Reshaping a nanobody against TonB

The surface covered by this nanobody lies on the energy transducer TonB from Desulfomicrobium, possibly a single domain of the protein. It takes in one face of a helix, the edge of a neighbouring strand and the start of the chain. Every structure here, and every gain or loss in binding, is a computational estimate and not a measurement.

Target sequence: MPEYPREARRLGKDGTVVLKLSLDAAGKVEAVEVLESAGYGMDESASIAAKFSRFSPARAGGRPVPCQVILPVRFSLR

Starting nanobody: QVQLQESGGGLVQAGGSLRLSCAASGRTSSIDAMGWFRQAPGKEREFVAAISLSSGITNYADSVKGRFTISRDNAKNTVYLQMNSLKPEDTAVYYCAAVVDLSDGLFIRYWGQGTQVTVSS

Computed backbone of the complex, before any changes:
Amino acid sequence: MPEYPREARRLGKDGTVVLKLSLDAAGKVEAVEVLESAGYGMDESASIAAKFSRFSPARAGGRPVPCQVILPVRFSLR
Amino acid sequence: QVQLQESGGGLVQAGGSLRLSCAASGRTSSIDAMGWFRQAPGKEREFVAAISLSSGITNYADSVKGRFTISRDNAKNTVYLQMNSLKPEDTAVYYCAAVVDLSDGLFIRYWGQGTQVTVSS
Repeated sequence: MPEYPREARRLGKDGTVVLKLSLDAAGKVEAVEVLESAGYGMDESASIAAKFSRFSPARAGGRPVPCQVILPVRFSLR
Repeated sequence: QVQLQESGGGLVQAGGSLRLSCAASGRTSSIDAMGWFRQAPGKEREFVAAISLSSGITNYADSVKGRFTISRDNAKNTVYLQMNSLKPEDTAVYYCAAVVDLSDGLFIRYWGQGTQVTVSS
């Protein structure tokens, strides 16, 4: 889970960052692109969290394969 | 072309504190973020904390929030992990990691050799 940025928390800003992740066959993240920005440090927080994360690999015919994933990252102060 | 050297591990009693350091060398100006992972015996390596070297934005695993603090000293190309209120469950080898962004959203990770942290009850 990405940390809520201090600036966004101070200003009471919520938002959603949409990332495109490229995963290898082991589920390791090889690339991160921001498709939809939320600003206020949220993009950087989401991107850093993704770069340090591992995901379950995609499978084709039961074999793990590389893939691209669209990942919305929601920031909410509720 | 980035080398990472951890230090500061050791044995400590539950409730105690330790401070880990990770010094980067080589092409350090290319490092975008640094962080810590840990691996306990028989478990997979898990994320602990990360910090952006440019913005200072931090991320923490839920299991360490409120107890661990990551910080940076860009002049020394070093990051620190202050670990307070240590529990036996924090026992692990702690690994430093660095991320270097390449083109087109690609990036590369570098790893240190690890430092042992043992928390006795």

Residues are numbered sequentially along each chain, without an antibody numbering scheme. At the outset, the binder's A33, F37, F47, A50 and V99 gather around F52 on the target's helix, while its CDR3 loop runs beside the target's V29 to V32. Each variant is built on the best design so far, called the incumbent, and compared with it. All replacements are in the binder.

Suppose we swap in F107S. Would that be an upgrade for binding?

Result: No, a predicted downgrade. In CDR3, F107 lies against the target's V29, E30, A31 and K51 and forms a backbone hydrogen bond with E30. With serine, no reliable bound structure emerges. A small polar side chain probably cannot replace the ring's broad nonpolar contact. The starting design remains the incumbent.

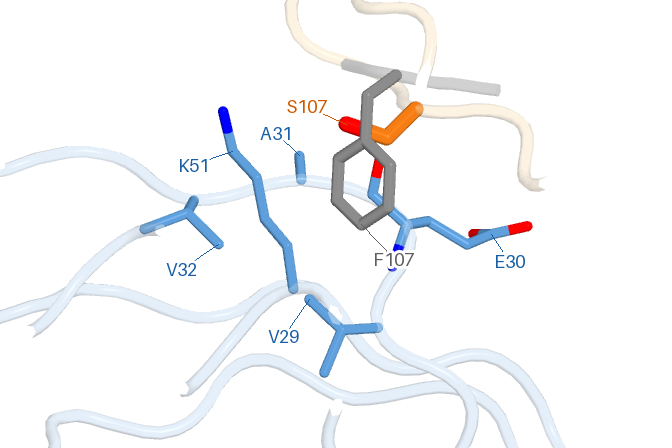
F107S beside the target's V29 to V32 and K51, with the old side chain gray, the new one orange and target residues blue. These views use one predicted model apiece and draw its polar contacts as dashes; the text goes by what most predictions agree on, which may be fewer bonds.

Does binding rise after G105H?

Result: Yes, it is predicted to rise. G105 in CDR3 makes a backbone hydrogen bond with the target's V32. Histidine keeps that bond and also rests against the target's E33. The gain plausibly comes from adding a side chain, here a polar ring suited to an acidic neighbour, where glycine offers none. G105H is carried forward.

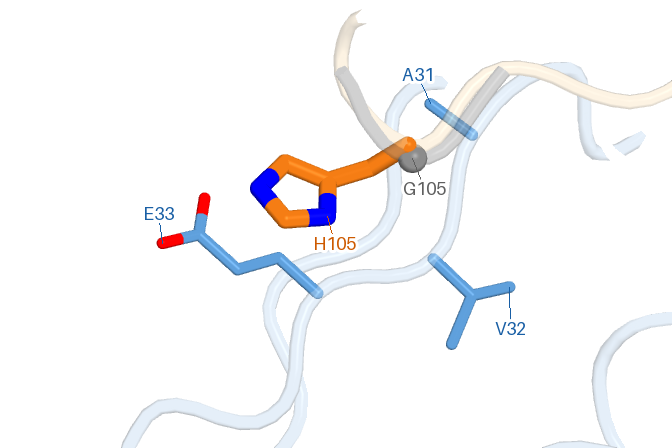
G105H beside the target's A31, V32 and E33.

What is the binding consequence of I57K+A97Y+V99D+H105R?

Result: Greatly reduced predicted binding, with no dependable placement on the target. In the incumbent, I57 in CDR2 covers the target's G41, E44 and S45. In CDR3, V99 presses on the target's F52, A97 grazes it, and H105 holds the strand edge. Crowding F52 with tyrosine and a charged aspartate could be costly, but the four effects cannot be separated.

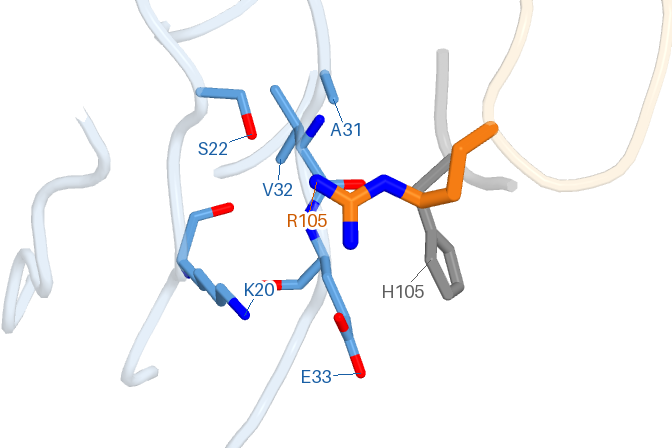
H105R laid onto the earlier design's pose, near the target's K20, S22 and A31 to E33.

Is G35P+I57V+N59H+D101G an improvement or a regression?

Result: A large predicted regression, and the complex cannot be modelled with confidence. The variant removes D101's salt bridge to the target's K51, shortens I57 and replaces N59, which hydrogen-bonds to the backbone of the target's E3. It also puts a rigid proline at G35, on the fringe of the target's F52. Any of these could contribute.

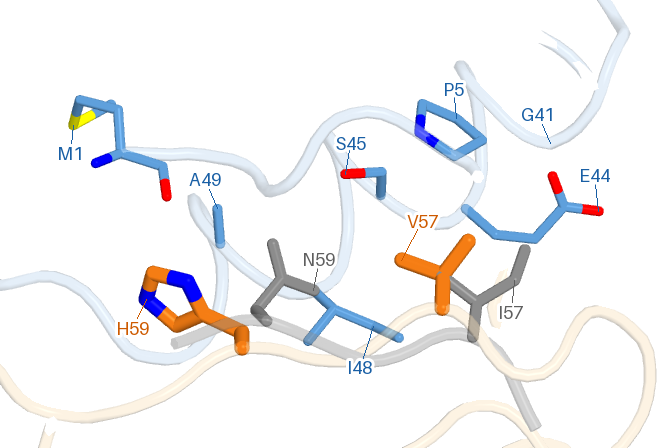
N59H and I57V with the target's M1, P5, G41, E44, S45, I48 and A49.

If we introduce S52G+L106R, does binding go down?

Result: No, predicted binding goes up. In CDR2, S52 gives up a hydrogen bond to the target's E44, and the glycine only brushes I48. In CDR3, L106 sits against the target's E30 and A31, whereas arginine hardly reaches them. The binder's N59 also loses its bond to E3. These losses do not explain the gain, though a positive charge near acidic E30 might help. Both replacements join the incumbent.

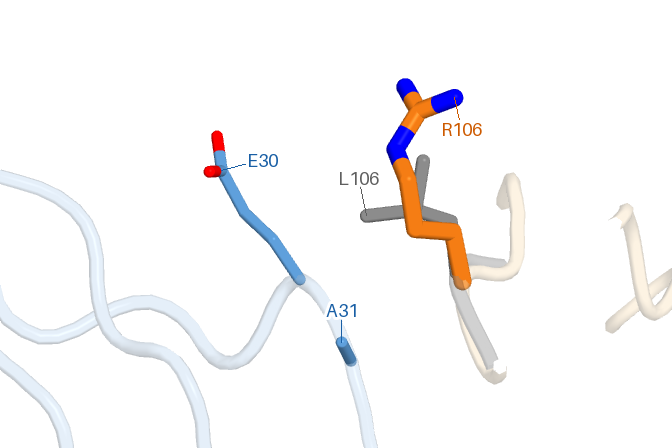
L106R beside the target's E30 and A31.

Would swapping in D101E+F107N be an upgrade?

Result: No, a downgrade in the prediction. Glutamate preserves the salt bridge to the target's K51. Asparagine keeps the backbone bond to E30 and contact with K51, but loses the ring's packing on V29, E30 and A31. The binder's H105 also loses its bond to the target's V32, and V99 its contact with K51. New contacts from the binder's S55 to E44 and I57 to I48 apparently fail to offset a looser hold on the strand.

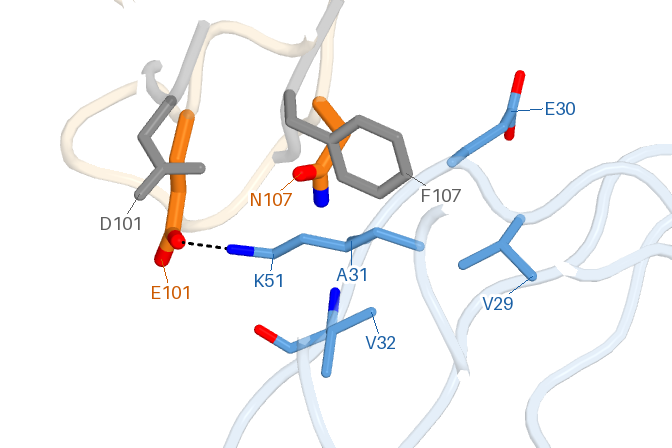
F107N and D101E with the target's V29 to V32 and K51.

Does binding rise after D101Q+H105G+R106I+F107N?

Result: No, the prediction falls steeply and yields no trustworthy complex. Glutamine removes the charge that pairs with the target's K51, glycine undoes the histidine's contact with E33, and asparagine again replaces the ring over the strand. R106 has little contact to lose. Weakening several CDR3 contacts together is the likely trouble.

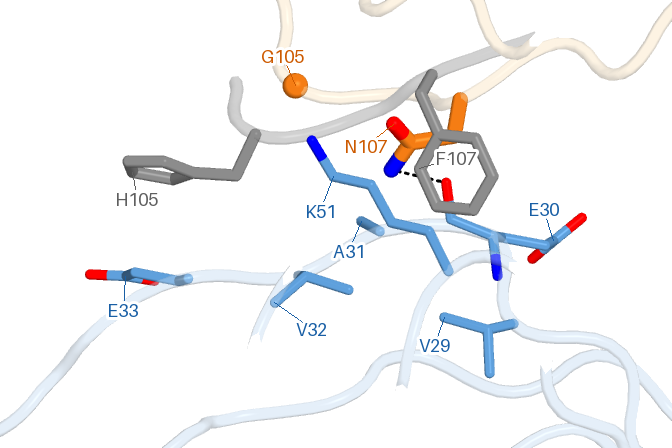
F107N and H105G with the target's V29 to E33 and K51.

What does N59L do to binding?

Result: Sharply reduced binding is predicted, with no well-defined bound position. In the incumbent, this CDR2 asparagine only skims the target's M1, P2, E3 and A49, so its contacts hardly account for the drop. Perhaps a compact amide suits the exposed backbone at the start of the target's chain, to which leucine's side chain cannot hydrogen-bond.

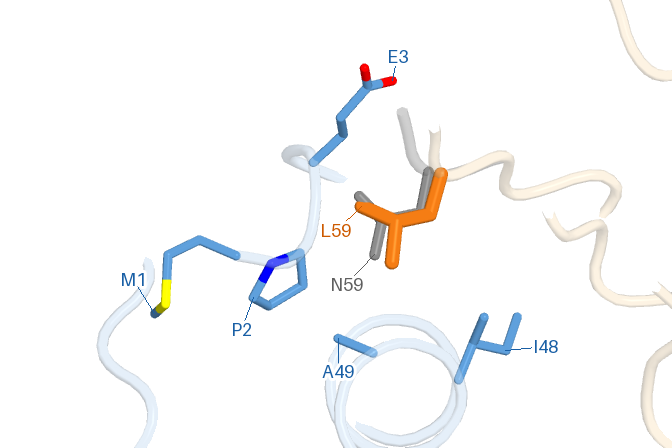
N59L with the target's M1, P2, E3, I48 and A49.

Is F107P an improvement or a regression on the incumbent?

Result: A severe predicted regression, without a credible docked structure. Proline removes the aromatic ring from the target's V29, E30, A31 and K51. It also lacks a backbone NH and constrains the chain, which probably disturbs pairing with the target's strand at E30.

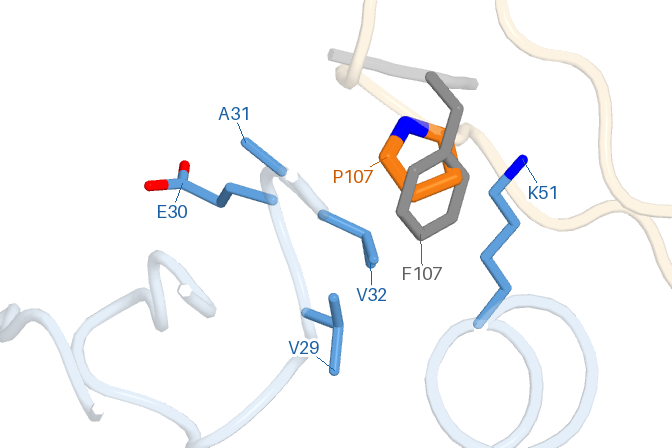
F107P beside the target's V29 to V32 and K51.

If we introduce S29F+L53V+S55A+R109I, does binding go down?

Result: No, it is expected to go up. In CDR3, R109 hydrogen-bonds to the backbone of the target's V29 and K51, and isoleucine trades those bonds for packing on F52, a natural partner for a nonpolar side chain. In CDR2, V53 gains a backbone hydrogen bond to the target's E44, while position 55 shifts from grazing E44 to grazing R6. Position 29 in CDR1 makes no lasting contact before or after.

Elsewhere, the binder's A33 moves from the target's F52 to I48, N59 bonds to the backbone of M1, Y60 gains a backbone bond to E3, and V99 leaves K51. No single replacement can take the credit, and all four are carried forward.

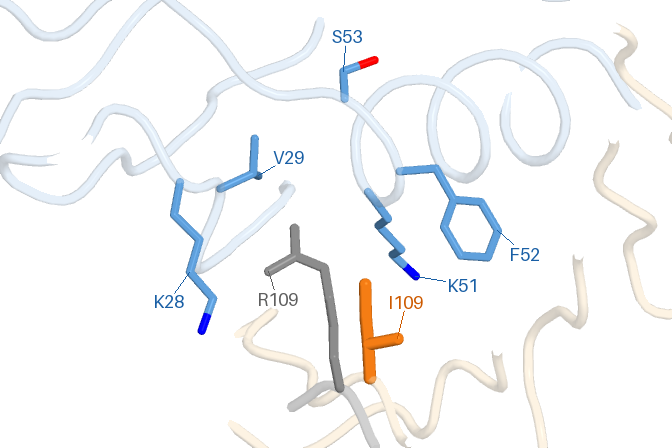
R109I with the target's K28, V29, K51, F52 and S53.

Suppose we swap in D32E+G56R+I57R+R106D. Is that an upgrade?

Result: No, a major predicted downgrade, with no convincing binding arrangement. The binder's D32 in CDR1 forms a salt bridge with the target's K51, G56 just reaches P5 and R6, and I57 fits against P5, G41, E44 and S45. Two long arginines may crowd that patch, and aspartate at 106 may be repelled by the target's E30, but neither idea is isolated here.

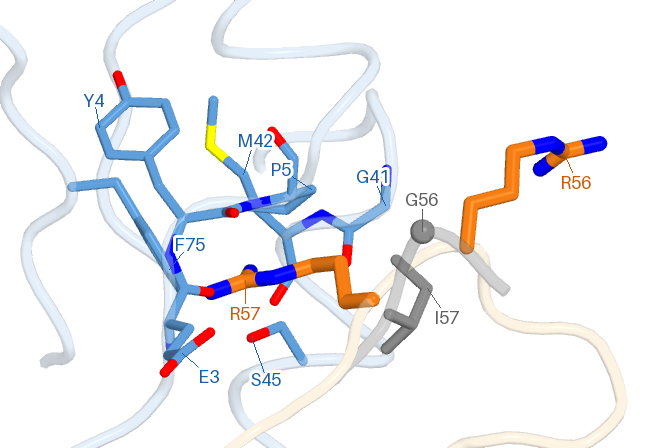
I57R and G56R laid onto the earlier design's pose, near the target's E3 to P5, G41, M42, S45 and F75.

Does binding rise after H105Y+F107L?

Result: No, predicted binding falls a long way. Tyrosine reproduces the histidine's contacts with the target's V32 and E33. Leucine touches E30, A31 and K51 and makes a backbone bond with E30, but misses V29. Elsewhere, the binder's A33 returns from the target's I48 to F52, backbone bonding to E44 passes from V53 to A55 and G56, and I57 leaves G41. Losing V29 may matter, though such modest shifts do not explain so large a fall.

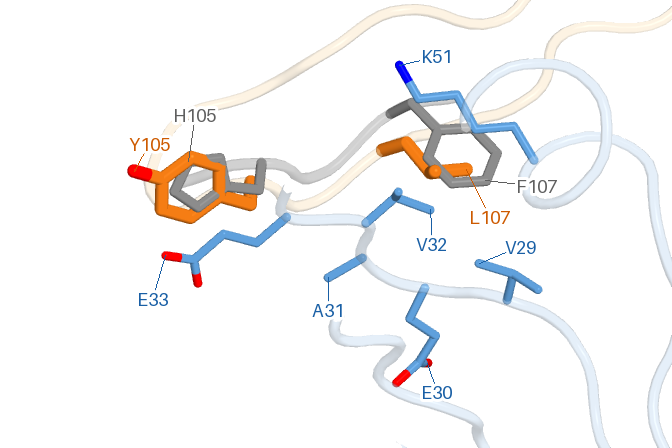
F107L and H105Y with the target's V29 to E33 and K51.

What is the binding consequence of D32R+A33Y+N59Y+I109F?

Result: Much weaker predicted binding, and the nanobody's position becomes uncertain. Arginine puts a positive charge where the binder's D32 pairs with the target's K51. Bulky rings replace A33 against the target's I48, N59 against M1 to E3, and I109 against F52. Repulsion and crowding are both plausible.

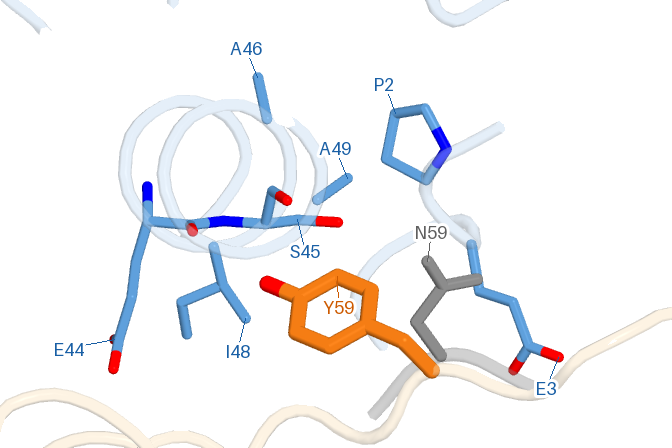
N59Y laid onto the earlier design's pose, near the target's P2, E3, E44 to A46, I48 and A49.

Is D104S+F107A an improvement or a regression?

Result: A marked predicted regression, with no reliable model of the complex. D104 in CDR3 only brushes the target's A31, whereas F107 spans V29 to A31 and K51. Cutting the ring back to a methyl group is the likelier cause, in line with F107S, though D104S is not tested alone.

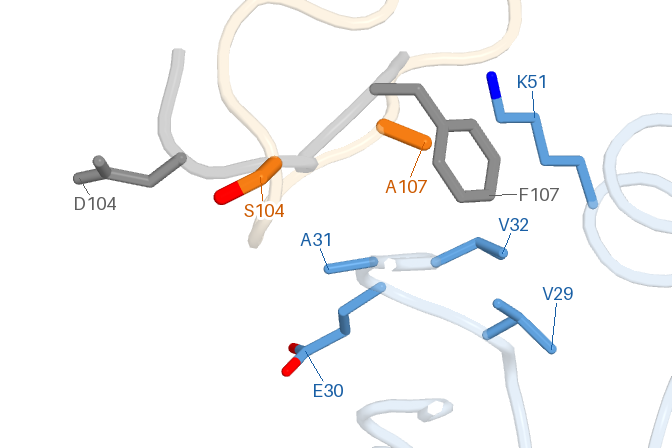
F107A and D104S with the target's V29 to V32 and K51.

If we introduce D104Y+F107W, does binding go down?

Result: Yes, the prediction drops heavily and no clear bound structure forms. Tryptophan keeps position 107 aromatic but may be too large for the space between the target's strand and K51. Tyrosine also adds bulk near the target's A31, so the blame cannot be assigned.

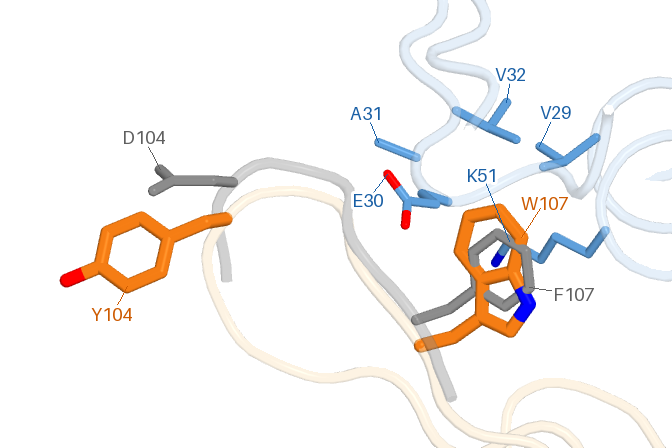
F107W and D104Y with the target's V29 to V32 and K51.

Would swapping in A50I+F107I be an upgrade?

Result: No, a steep predicted downgrade, leaving the placement unresolved. A50 in CDR2 already touches the target's F52, so isoleucine may overfill that spot. At 107, a branched side chain may cover V29 to A31 and K51 less well than a flat ring does. Staying nonpolar at both positions is not enough.

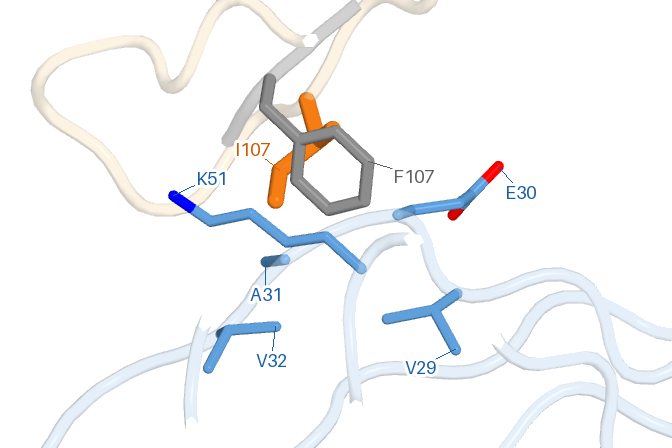
F107I laid onto the earlier design's pose, near the target's V29 to V32 and K51.

Does binding rise after A55W+I57K?

Result: No, it is predicted to fall. Where A55 grazes the target's R6, tryptophan lies against G41 and E44. Lysine retains I57's contacts with P5, G41 and E44 but loses S45. Both new residues, along with the binder's G56, make backbone hydrogen bonds to E44, while N59 loses its bond to the target's M1. The added contacts may come at the cost of the fit nearby.

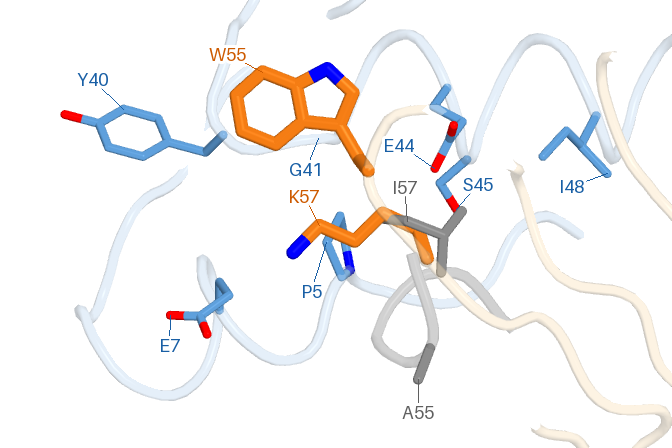
I57K and A55W with the target's P5, E7, Y40, G41, E44, S45 and I48.

The best design overall carries S29F+S52G+L53V+S55A+G105H+L106R+R109I. It is predicted to bind far better than the starting nanobody, with moderate confidence in the modelled interface.

Final nanobody: QVQLQESGGGLVQAGGSLRLSCAASGRTFSIDAMGWFRQAPGKEREFVAAIGVSAGITNYADSVKGRFTISRDNAKNTVYLQMNSLKPEDTAVYYCAAVVDLSDHRFIIYWGQGTQVTVSS

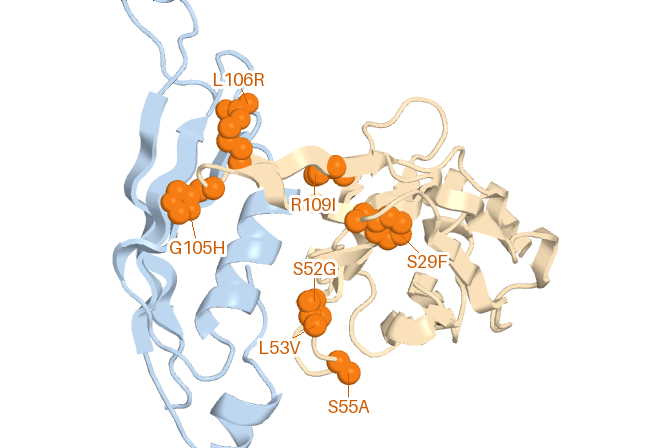
The whole final complex, with the target pale blue, the binder pale orange and side chains that differ from the start as orange spheres.

Along the target's strand, the predictions favor phenylalanine at binder position 107, covering V29 to A31 and K51, and histidine at 105, pairing with the backbone of V32 and touching E33. On the helix, they favor a nonpolar pocket for the target's F52, made of the binder's F37, F47, A50, A97, V99 and I109, with small A33 against I48 and the acidic D32 and D101 meeting K51. The best model also has the binder's V53 backbone bonded to the target's E44, I57 against P5, G41, E44 and S45, and N59 and Y60 holding M1 to E3.

The clearest things to avoid are serine or proline at 107 and leucine at 59, each unfavorable on its own, and no variant that replaces F107 improves the prediction. On weaker evidence from combined replacements, the predictions also disfavor bulk or charge in the pocket around the target's F52, loss of the acids facing K51, and long basic side chains at binder position 57.